Researcher: The surface this nanobody covers is a largely helical patch, mixing aromatic and acidic side chains, on a Fur family transcriptional regulator from Dyadobacter sp. 50-39.

The target: MIQMIPTEISRTPVNAAQSVLVGKLRAYCHANNLRRHPKREMIVETLQSLAQGATADHLWELIYQRGPKISFAGLYYSLNWLIAAGFVEKQGQGKQMTVYRARL

The starting nanobody: QVQLQESGGGLVQAGGSLRLSCAASGTPISRYTMGWYRQAPGKQREWVAGIFRSGRPIYADFVKGRFTISRDNAKNTVFLQMNSLKPEDTAVYYCNRIGGLYDGNAWPWGKGTQVTVSS

Here is the predicted structure of the unmutated complex.
């Protein structure tokens, strides 16, 4: 999966080390003297591969399947951080079906 | 408007088994990650097990293979099969969705079901 044909550069779903948005996140952290946060990288990479986004419940399962154990609280705090940093946006009306998307 | 009703608890000797049920009404649980929690007297409520929308389970470390969570979305019900019970499992058991505190869609807790494990 990591070797994509380069005909659609802006939306290449690859592992965390090869994601364009993960690269931007790493550059952001370096520029602001922040340590890498691998779980946030995985969240961004996972969301980048989801054209319709995901609810927190759905995203939690997807992240959990990929390896690192993350609590729901940890996921929620990471999503809020990523929104504030400009990498994730949320959309939805009210509180019932908030959907999170990568901000490209 | 969501209501949760736990059942299946009781008194059992150490090493015994119980099967808990959690019937939900007011919303399809198929949309949510569901969990079991427990609260012993004088202690905070603690997470025991969860089950994703897909049916994939997750467990607290102390479970150590003794409990099995499952769900039946057609019956809007979650189950907890508890085997090899120990006195320290004595608590009131509750179900709820996981994560409601964080997304503003918290559900009222049910009354719970008492599990008492004698030595």
């Amino acid at each position: 999966m990591i070797q994509m044909i380069p005909t659609e550069i802006s939306r290449t779903p690859v592992n965390a080390a090869q994601s364009v948005l993960v690269g931007k996140l790493r550059a952001y952290c370096h520029a602001n003297n922040l340590r890498r946060h691998p779980k946030r990288e995985m969240i961004v990479e996972t969301l980048q591969s989801l054209a319709q986004g995901a609810t927190a419940d759905h995203l939690w399962e997807l992240i959990y399947q990929r390896g690192p154990k993350i609590s729901f609280a940890g996921l929620y705090y990471s999503l809020n951080w990523l929104i504030a940093a400009g990498f994730v946006e949320k959309q939805g009306q009210g509180k019932q079906m908030t959907v999170y998307r990568a901000r490209l | 408007q969501v209501q949760l009703q736990e059942s299946g608890g009781g008194l059992v000797q150490a090493g015994g088994s119980l099967r808990l049920s959690c019937a939900a009404s007011g919303t399809p649980i198929s949309r949510y990650t569901m969990g079991w929690y427990r609260q012993a007297p004088g202690k905070q409520r603690e997470w025991v097990a969860g089950i994703f929308r897909s049916g994939r389970p997750i467990y607290a470390d102390f479970v150590k293979g003794r409990f099995t969570i499952s769900r039946d979305n057609a019956k809007n019900t979650v189950f907890l099969q508890m085997n090899s019970l120990k006195p320290e499992d004595t608590a009131v058991y509750y179900c709820n969705r996981i994560g409601g505190l964080y997304d503003g869609n918290a559900w009222p807790w049910g009354k719970g079901t008492q599990v008492t494990v004698s030595s």

Modeller: All structures and outcomes here are computed, not measured. Numbering runs sequentially along each chain, without an antibody scheme. The target offers aromatic W60, Y64, F72 and Y76 beside acidic D57 and E61. Mutations are always in the binder, and the residues they contact are the target's.

Researcher: In CDR2, F52 rests on W60, E61 and Y64, and I58 on W60 and Y64. Should I worry about F52L/I58F?

Modeller: Yes, binding is predicted to worsen sharply, with no reliable placement of the binder. Moving the ring from 52 to 58 may spoil the fit against the target's aromatics.

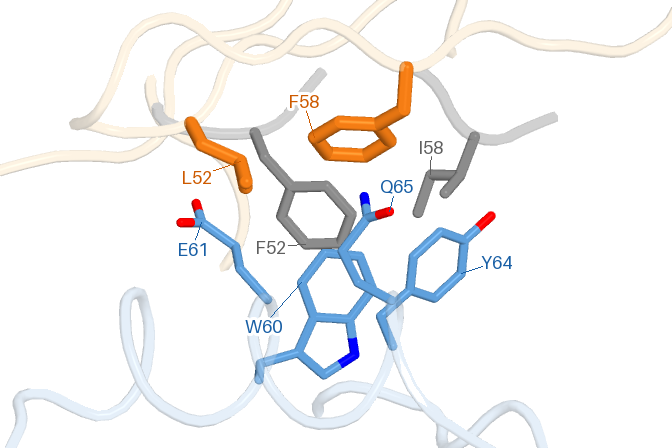
F52L/I58F near target W60, E61, Y64 and Q65, with old side chains gray, new ones orange and target residues blue. Dashes in these pictures mark polar contacts in a single prediction; a bond that most other predictions lack is treated as absent in the text.

Researcher: R97 in CDR3 forms a salt bridge with D57. What verdict would you give F52V/R97I?

Modeller: Very unfavourable; predicted binding drops and the docking becomes uncertain. Valine covers less surface and isoleucine cannot pair with an acid, so either could be responsible.

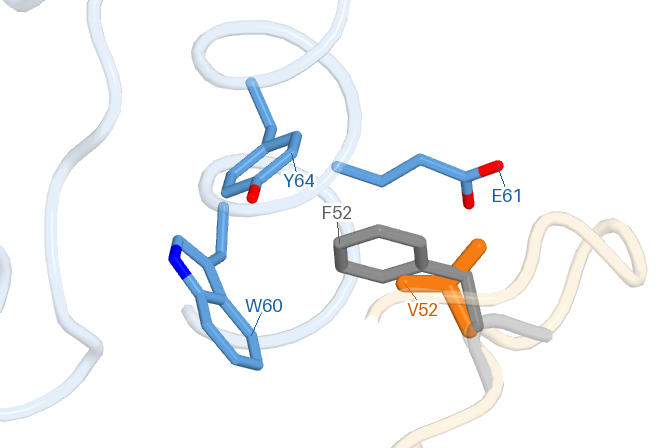
F52V overlaid on the earlier pose, with target W60, E61 and Y64.

Researcher: R56 in CDR2 grazes E61 and Q65, while G104 in CDR3 has no stable contact. How does R56D/G104E compare with the running best?

Modeller: It is predicted to bind more weakly, without a dependable pose. Adding negative charge near an acidic patch plausibly causes repulsion.

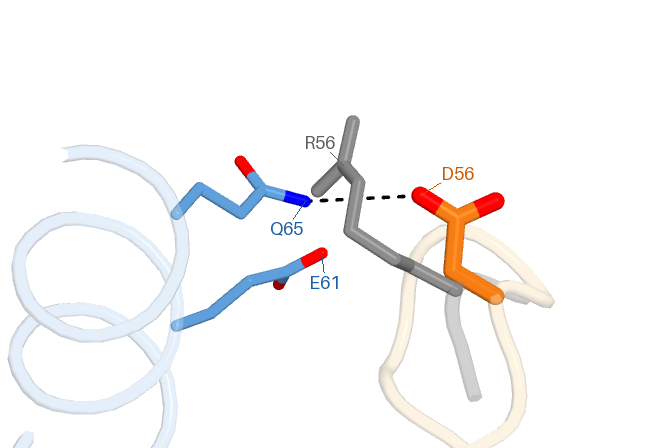
R56D beside target E61 and Q65.

Researcher: R53 in CDR2 brushes T55, D57, H58 and E61, and G99 in CDR3 brushes F72. Is R53L/G99R tolerated?

Modeller: No, much of the predicted affinity goes, and no clear pose emerges. Leucine removes a positive charge near the acids, and arginine may crowd CDR3.

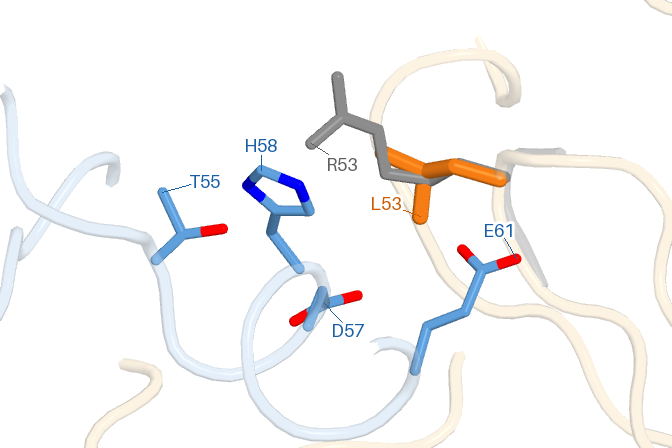
R53L overlaid on the earlier pose, with target T55, D57, H58 and E61.

Researcher: N105 in CDR3 lightly touches K95 and Q96. Does F52L/N105G tighten or loosen the modelled complex?

Modeller: It loosens it greatly, leaving the placement unresolved. Both designs with F52L fare badly, which casts suspicion on losing the ring without isolating it.

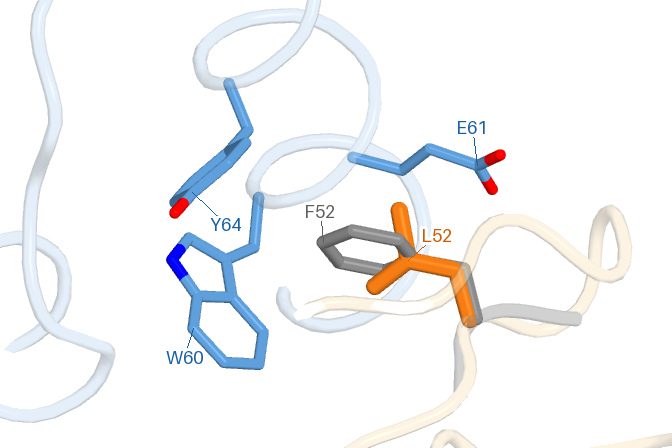
F52L overlaid on the earlier pose, with target W60, E61 and Y64.

Researcher: F52E/R53K alters neighbours that both reach E61. Might it wreck binding?

Modeller: Yes, predicted binding is far worse, with no trustworthy pose. Lysine preserves the charge at 53, but glutamate would put an acid against E61 and the aromatics.

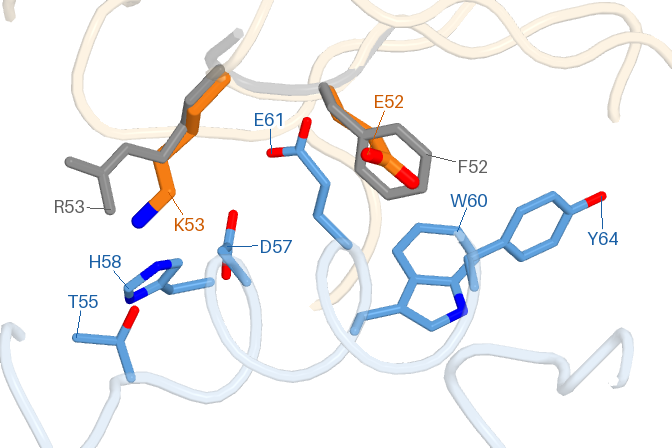
F52E/R53K overlaid on the earlier pose, with target D57, H58, W60, E61 and Y64.

Researcher: T33 in CDR1 hydrogen-bonds to D57 and leans on W60. I98 in CDR3 lies against W60 and F72. Your verdict on T33S/I98D?

Modeller: Strongly unfavourable in the prediction, and the binder finds no settled position. Burying aspartate between aromatic rings is probably costly, and serine gives up a methyl group too.

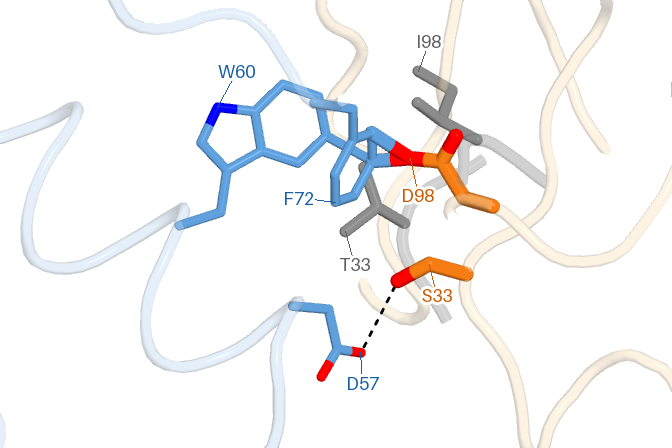
T33S/I98D beside target D57, W60 and F72.

Researcher: Describe F52H/R56L, which changes the ring on W60 and the arginine skimming E61.

Modeller: It is expected to bind far more weakly than the running best, with uncertain docking. Histidine is smaller and more polar than phenylalanine, and leucine drops a possibly useful charge.

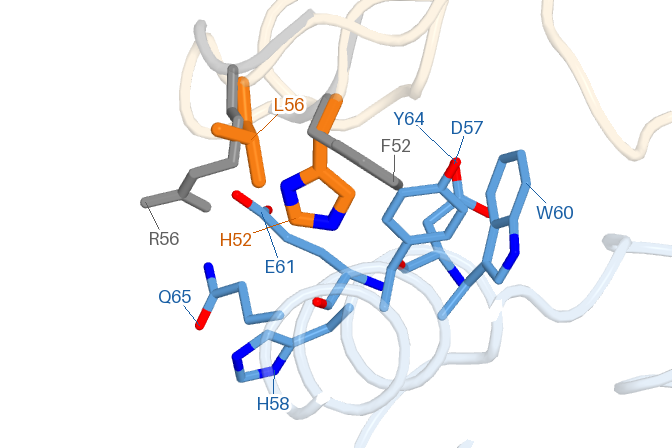
F52H/R56L overlaid on the earlier pose, with target W60, E61, Y64 and Q65.

Researcher: Is R56K/R97G tolerated, changing the arginines by E61 and D57 respectively?

Modeller: No, predicted affinity falls steeply and the pose is unreliable. Lysine stays positive, so I suspect glycine, which removes the D57 salt bridge and may slacken CDR3.

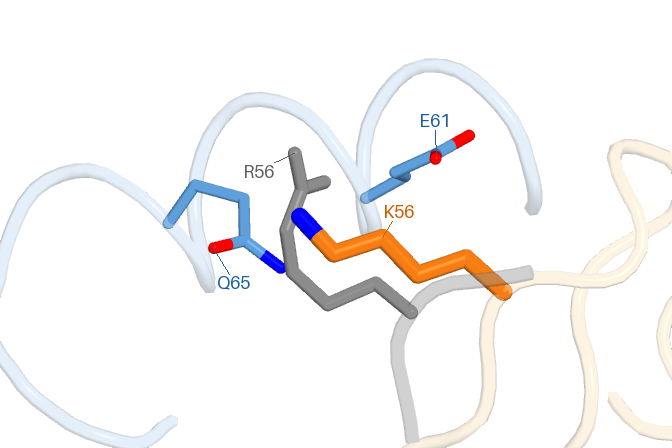
R56K beside target E61 and Q65.

Researcher: Y32 in CDR1 just reaches D57. Does Y32N/F52N tighten or loosen the complex?

Modeller: It loosens the modelled complex severely, leaving no credible pose. Small amides probably cannot replace the packing of aromatic rings, particularly against W60 and Y64.

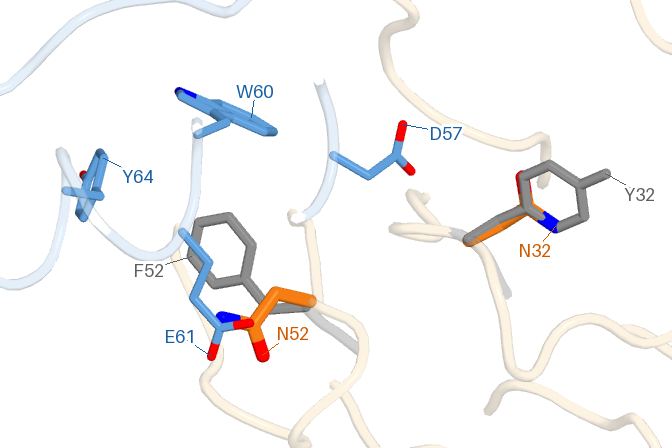
Y32N/F52N overlaid on the earlier pose, with target D57, W60, E61 and Y64.

Researcher: S54 in CDR2 hydrogen-bonds to E61. Should F52S/S54R worry me?

Modeller: Yes, computed binding is much worse and the placement is unclear. Arginine might complement E61, but could be too bulky, and serine leaves the ring's space empty.

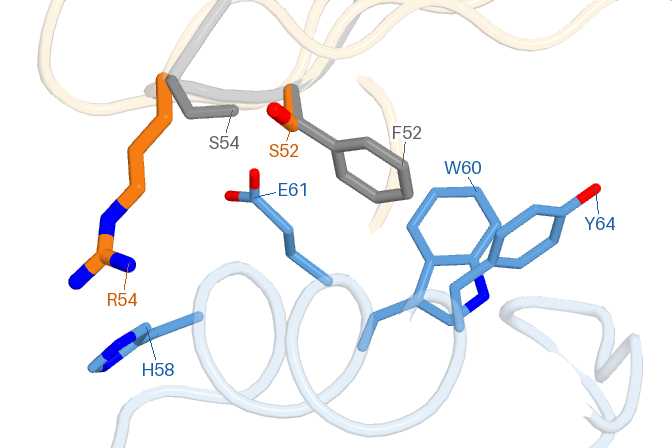
F52S/S54R overlaid on the earlier pose, with target H58, W60, E61 and Y64.

Researcher: P28 in CDR1 makes no lasting contact, and I58 sits on W60 and Y64. What is the verdict on P28D/I58T?

Modeller: Favourable; predicted binding goes up, making this the running best. T58 keeps both contacts and hydrogen-bonds to Y64, while D28 stays off the target. Binder framework residue W47 now meets W60. R97 loses its salt bridge to D57, but binder D103 no longer sits close to that like charge. The new bond or reduced repulsion may help, though neither mutation is isolated.

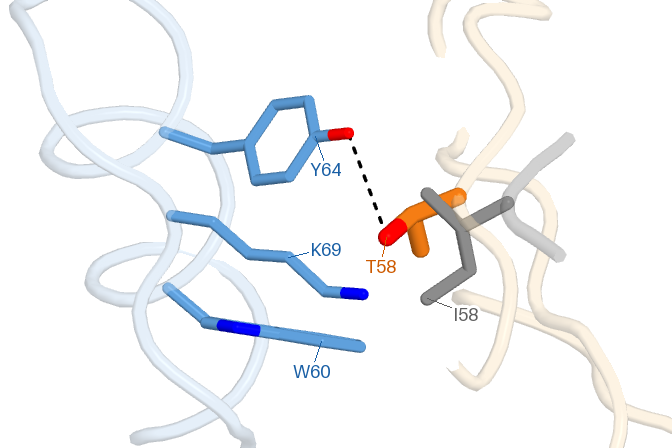
I58T beside target W60, Y64 and K69.

Researcher: T58 now has that bond to Y64, and G100 in CDR3 has no regular contact. How does T58I/G100S compare?

Modeller: It is predicted to bind more tightly and becomes the running best, keeping D28. I58 retains the packing without the hydrogen bond, so that bond seems dispensable. S100 stays clear of the target. R53 gains a hydrogen bond to T55 and a salt bridge to D57, and binder Y102 gains packing on A73, while binder Y32 leaves M97 and F52 leaves Y64. Only P28D and G100S now differ from the start, suggesting an indirect effect on the loops.

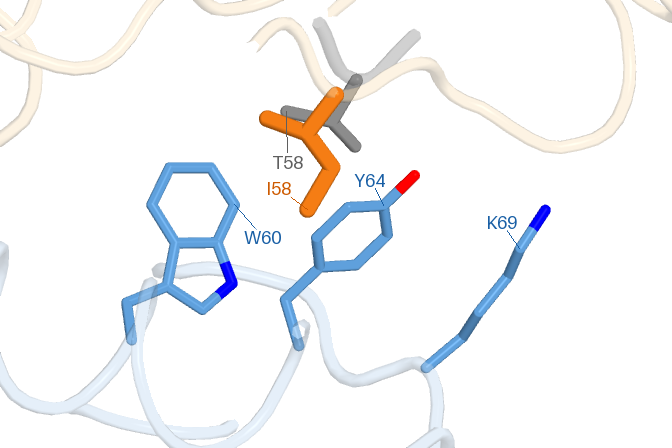
T58I beside target W60, Y64 and K69.

Researcher: F52 now rests on W60 and E61, and I98 on W60 and F72. Is F52I/I98F tolerated?

Modeller: No, predicted affinity falls heavily, with no convincing pose. Both positions stay hydrophobic, so shape probably matters as well.

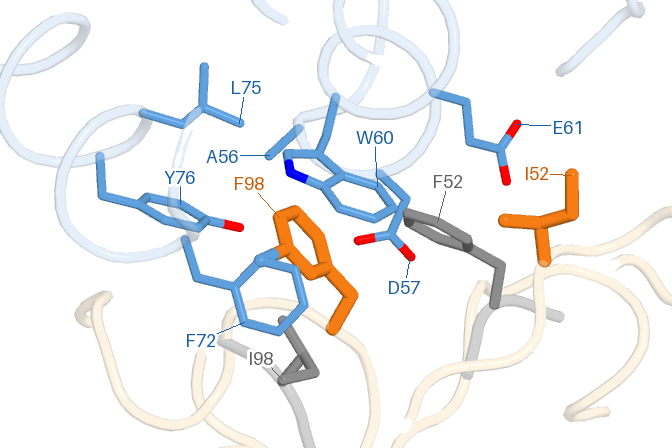
F52I/I98F amid target D57, W60, E61, F72 and Y76.

Researcher: R56 currently forms a salt bridge with E61 and touches Q65. Does F52R/R56N tighten or loosen things?

Modeller: The modelled complex is much looser and its geometry uncertain. Asparagine forfeits that salt bridge, and arginine at 52 may be a poor substitute for a hydrophobic ring.

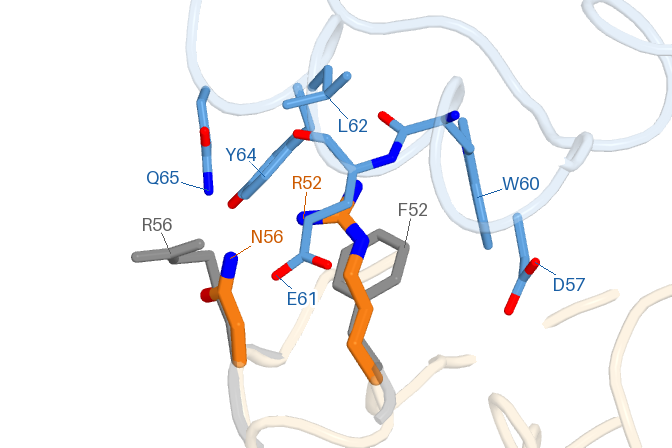
F52R/R56N overlaid on the earlier pose, with target W60, E61, Y64 and Q65.

Researcher: T33 touches and hydrogen-bonds to D57, and P57 in the binder's CDR2 grazes Y64. Could T33L/P57I hurt binding?

Modeller: Yes, it is predicted to be far worse. L33 reaches D57, W60 and F72 but loses the hydrogen bond, I57 makes no stable contact, and W47 leaves W60. Leucine may be too long, or proline may be needed to shape CDR2.

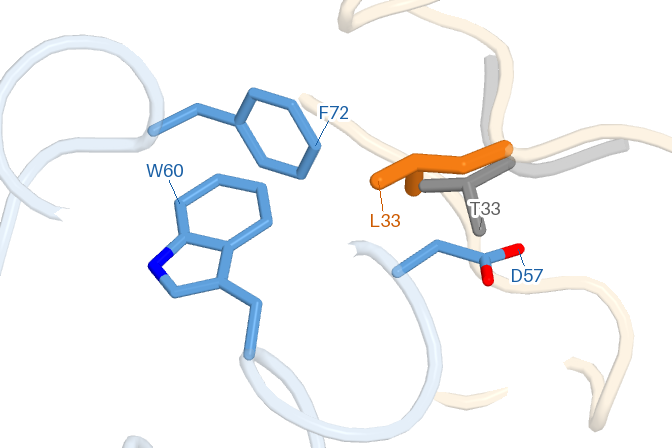
T33L beside target D57, W60 and F72.

Researcher: Your verdict on T33K/F52W, at the contacts with D57 and with W60 and E61?

Modeller: Very unfavourable for predicted binding, with no well-defined pose. Lysine could pair with D57 and tryptophan is aromatic, but both are larger and may overfill the space.

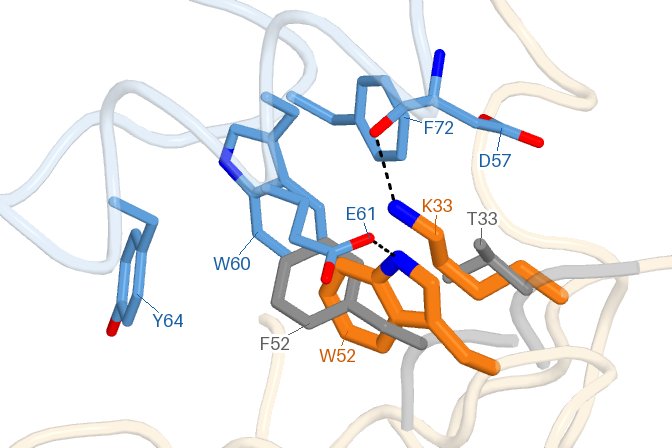
T33K/F52W amid target D57, W60, E61, Y64 and F72.

Researcher: Describe T33V/G104P, changing the threonine on D57 and a glycine that stays off the target.

Modeller: It is predicted to bind more tightly and becomes the running best. The pose shifts, with V33 hydrogen-bonding to D57 through the backbone and nestling against D57, W60 and E61. F52 regains Y64. R53 trades its bonds to T55 and D57 for packing on H58 and a backbone hydrogen bond to E61, while S54 loses a hydrogen bond to E61. Valine's threonine-like size may suit the site, and P104, still without contact, may stiffen CDR3. Their contributions cannot be separated.

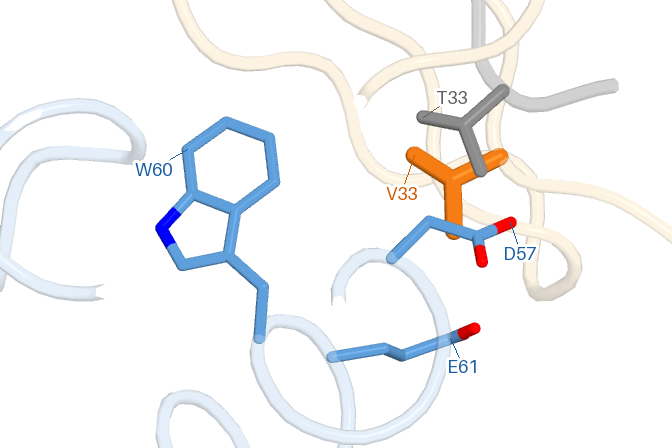
T33V beside target D57, W60 and E61.

Researcher: F52 again touches W60, E61 and Y64, and G99 skims F72 and M97. Is F52T/G99T tolerated?

Modeller: No, predicted affinity is far lower and the placement is doubtful. Threonine probably covers too little at 52 and may restrict the backbone at 99.

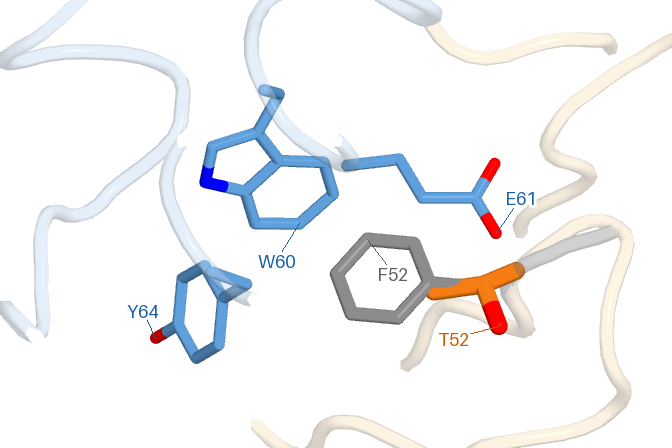
F52T overlaid on the earlier pose, with target W60, E61 and Y64.

Researcher: Which design is best overall?

Modeller: The one carrying P28D/T33V/G100S/G104P, with a confidently modelled interface and far better predicted binding than the start.

Its sequence: QVQLQESGGGLVQAGGSLRLSCAASGTDISRYVMGWYRQAPGKQREWVAGIFRSGRPIYADFVKGRFTISRDNAKNTVFLQMNSLKPEDTAVYYCNRIGSLYDPNAWPWGKGTQVTVSS

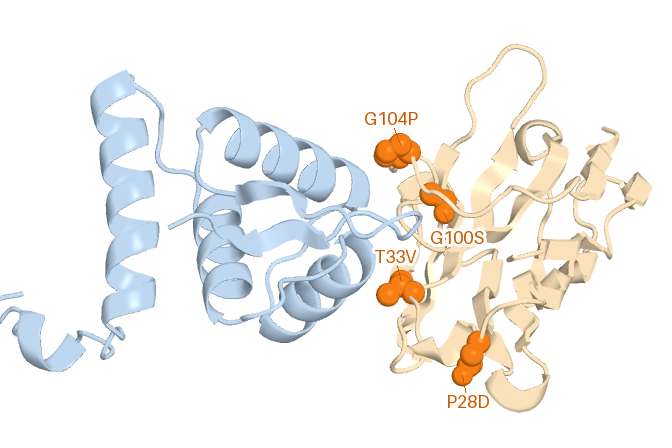
The whole final complex, target pale blue and binder pale orange, with side chains that differ from the start as orange spheres.

Researcher: What does this target want from a binder?

Modeller: The predictions favor well-fitted hydrophobic cover for its aromatics. Binder V33, W47, F52, I58 and I98 surround W60, F52 and I58 also meet Y64, and Y102 covers F72, A73 and Y76. They favor positive partners for its acids, with R53 on E61 and R97 on D57, although one improved design lacks the latter bridge. At the edge, binder D103 and N105 hydrogen-bond to the target loop at T98 and Q96.

Keep phenylalanine at 52, since every design replacing it fares far worse in the predictions, albeit always with a second mutation. Prefer compact, branched valine or threonine at 33, isoleucine or threonine at 58, and isoleucine at 98. Avoid long side chains at 33, acids facing W60 or E61, and stripping the arginines. Positions 28, 100 and 104 are worth exploring, as every predicted gain includes a change at one of these sites outside the contact surface.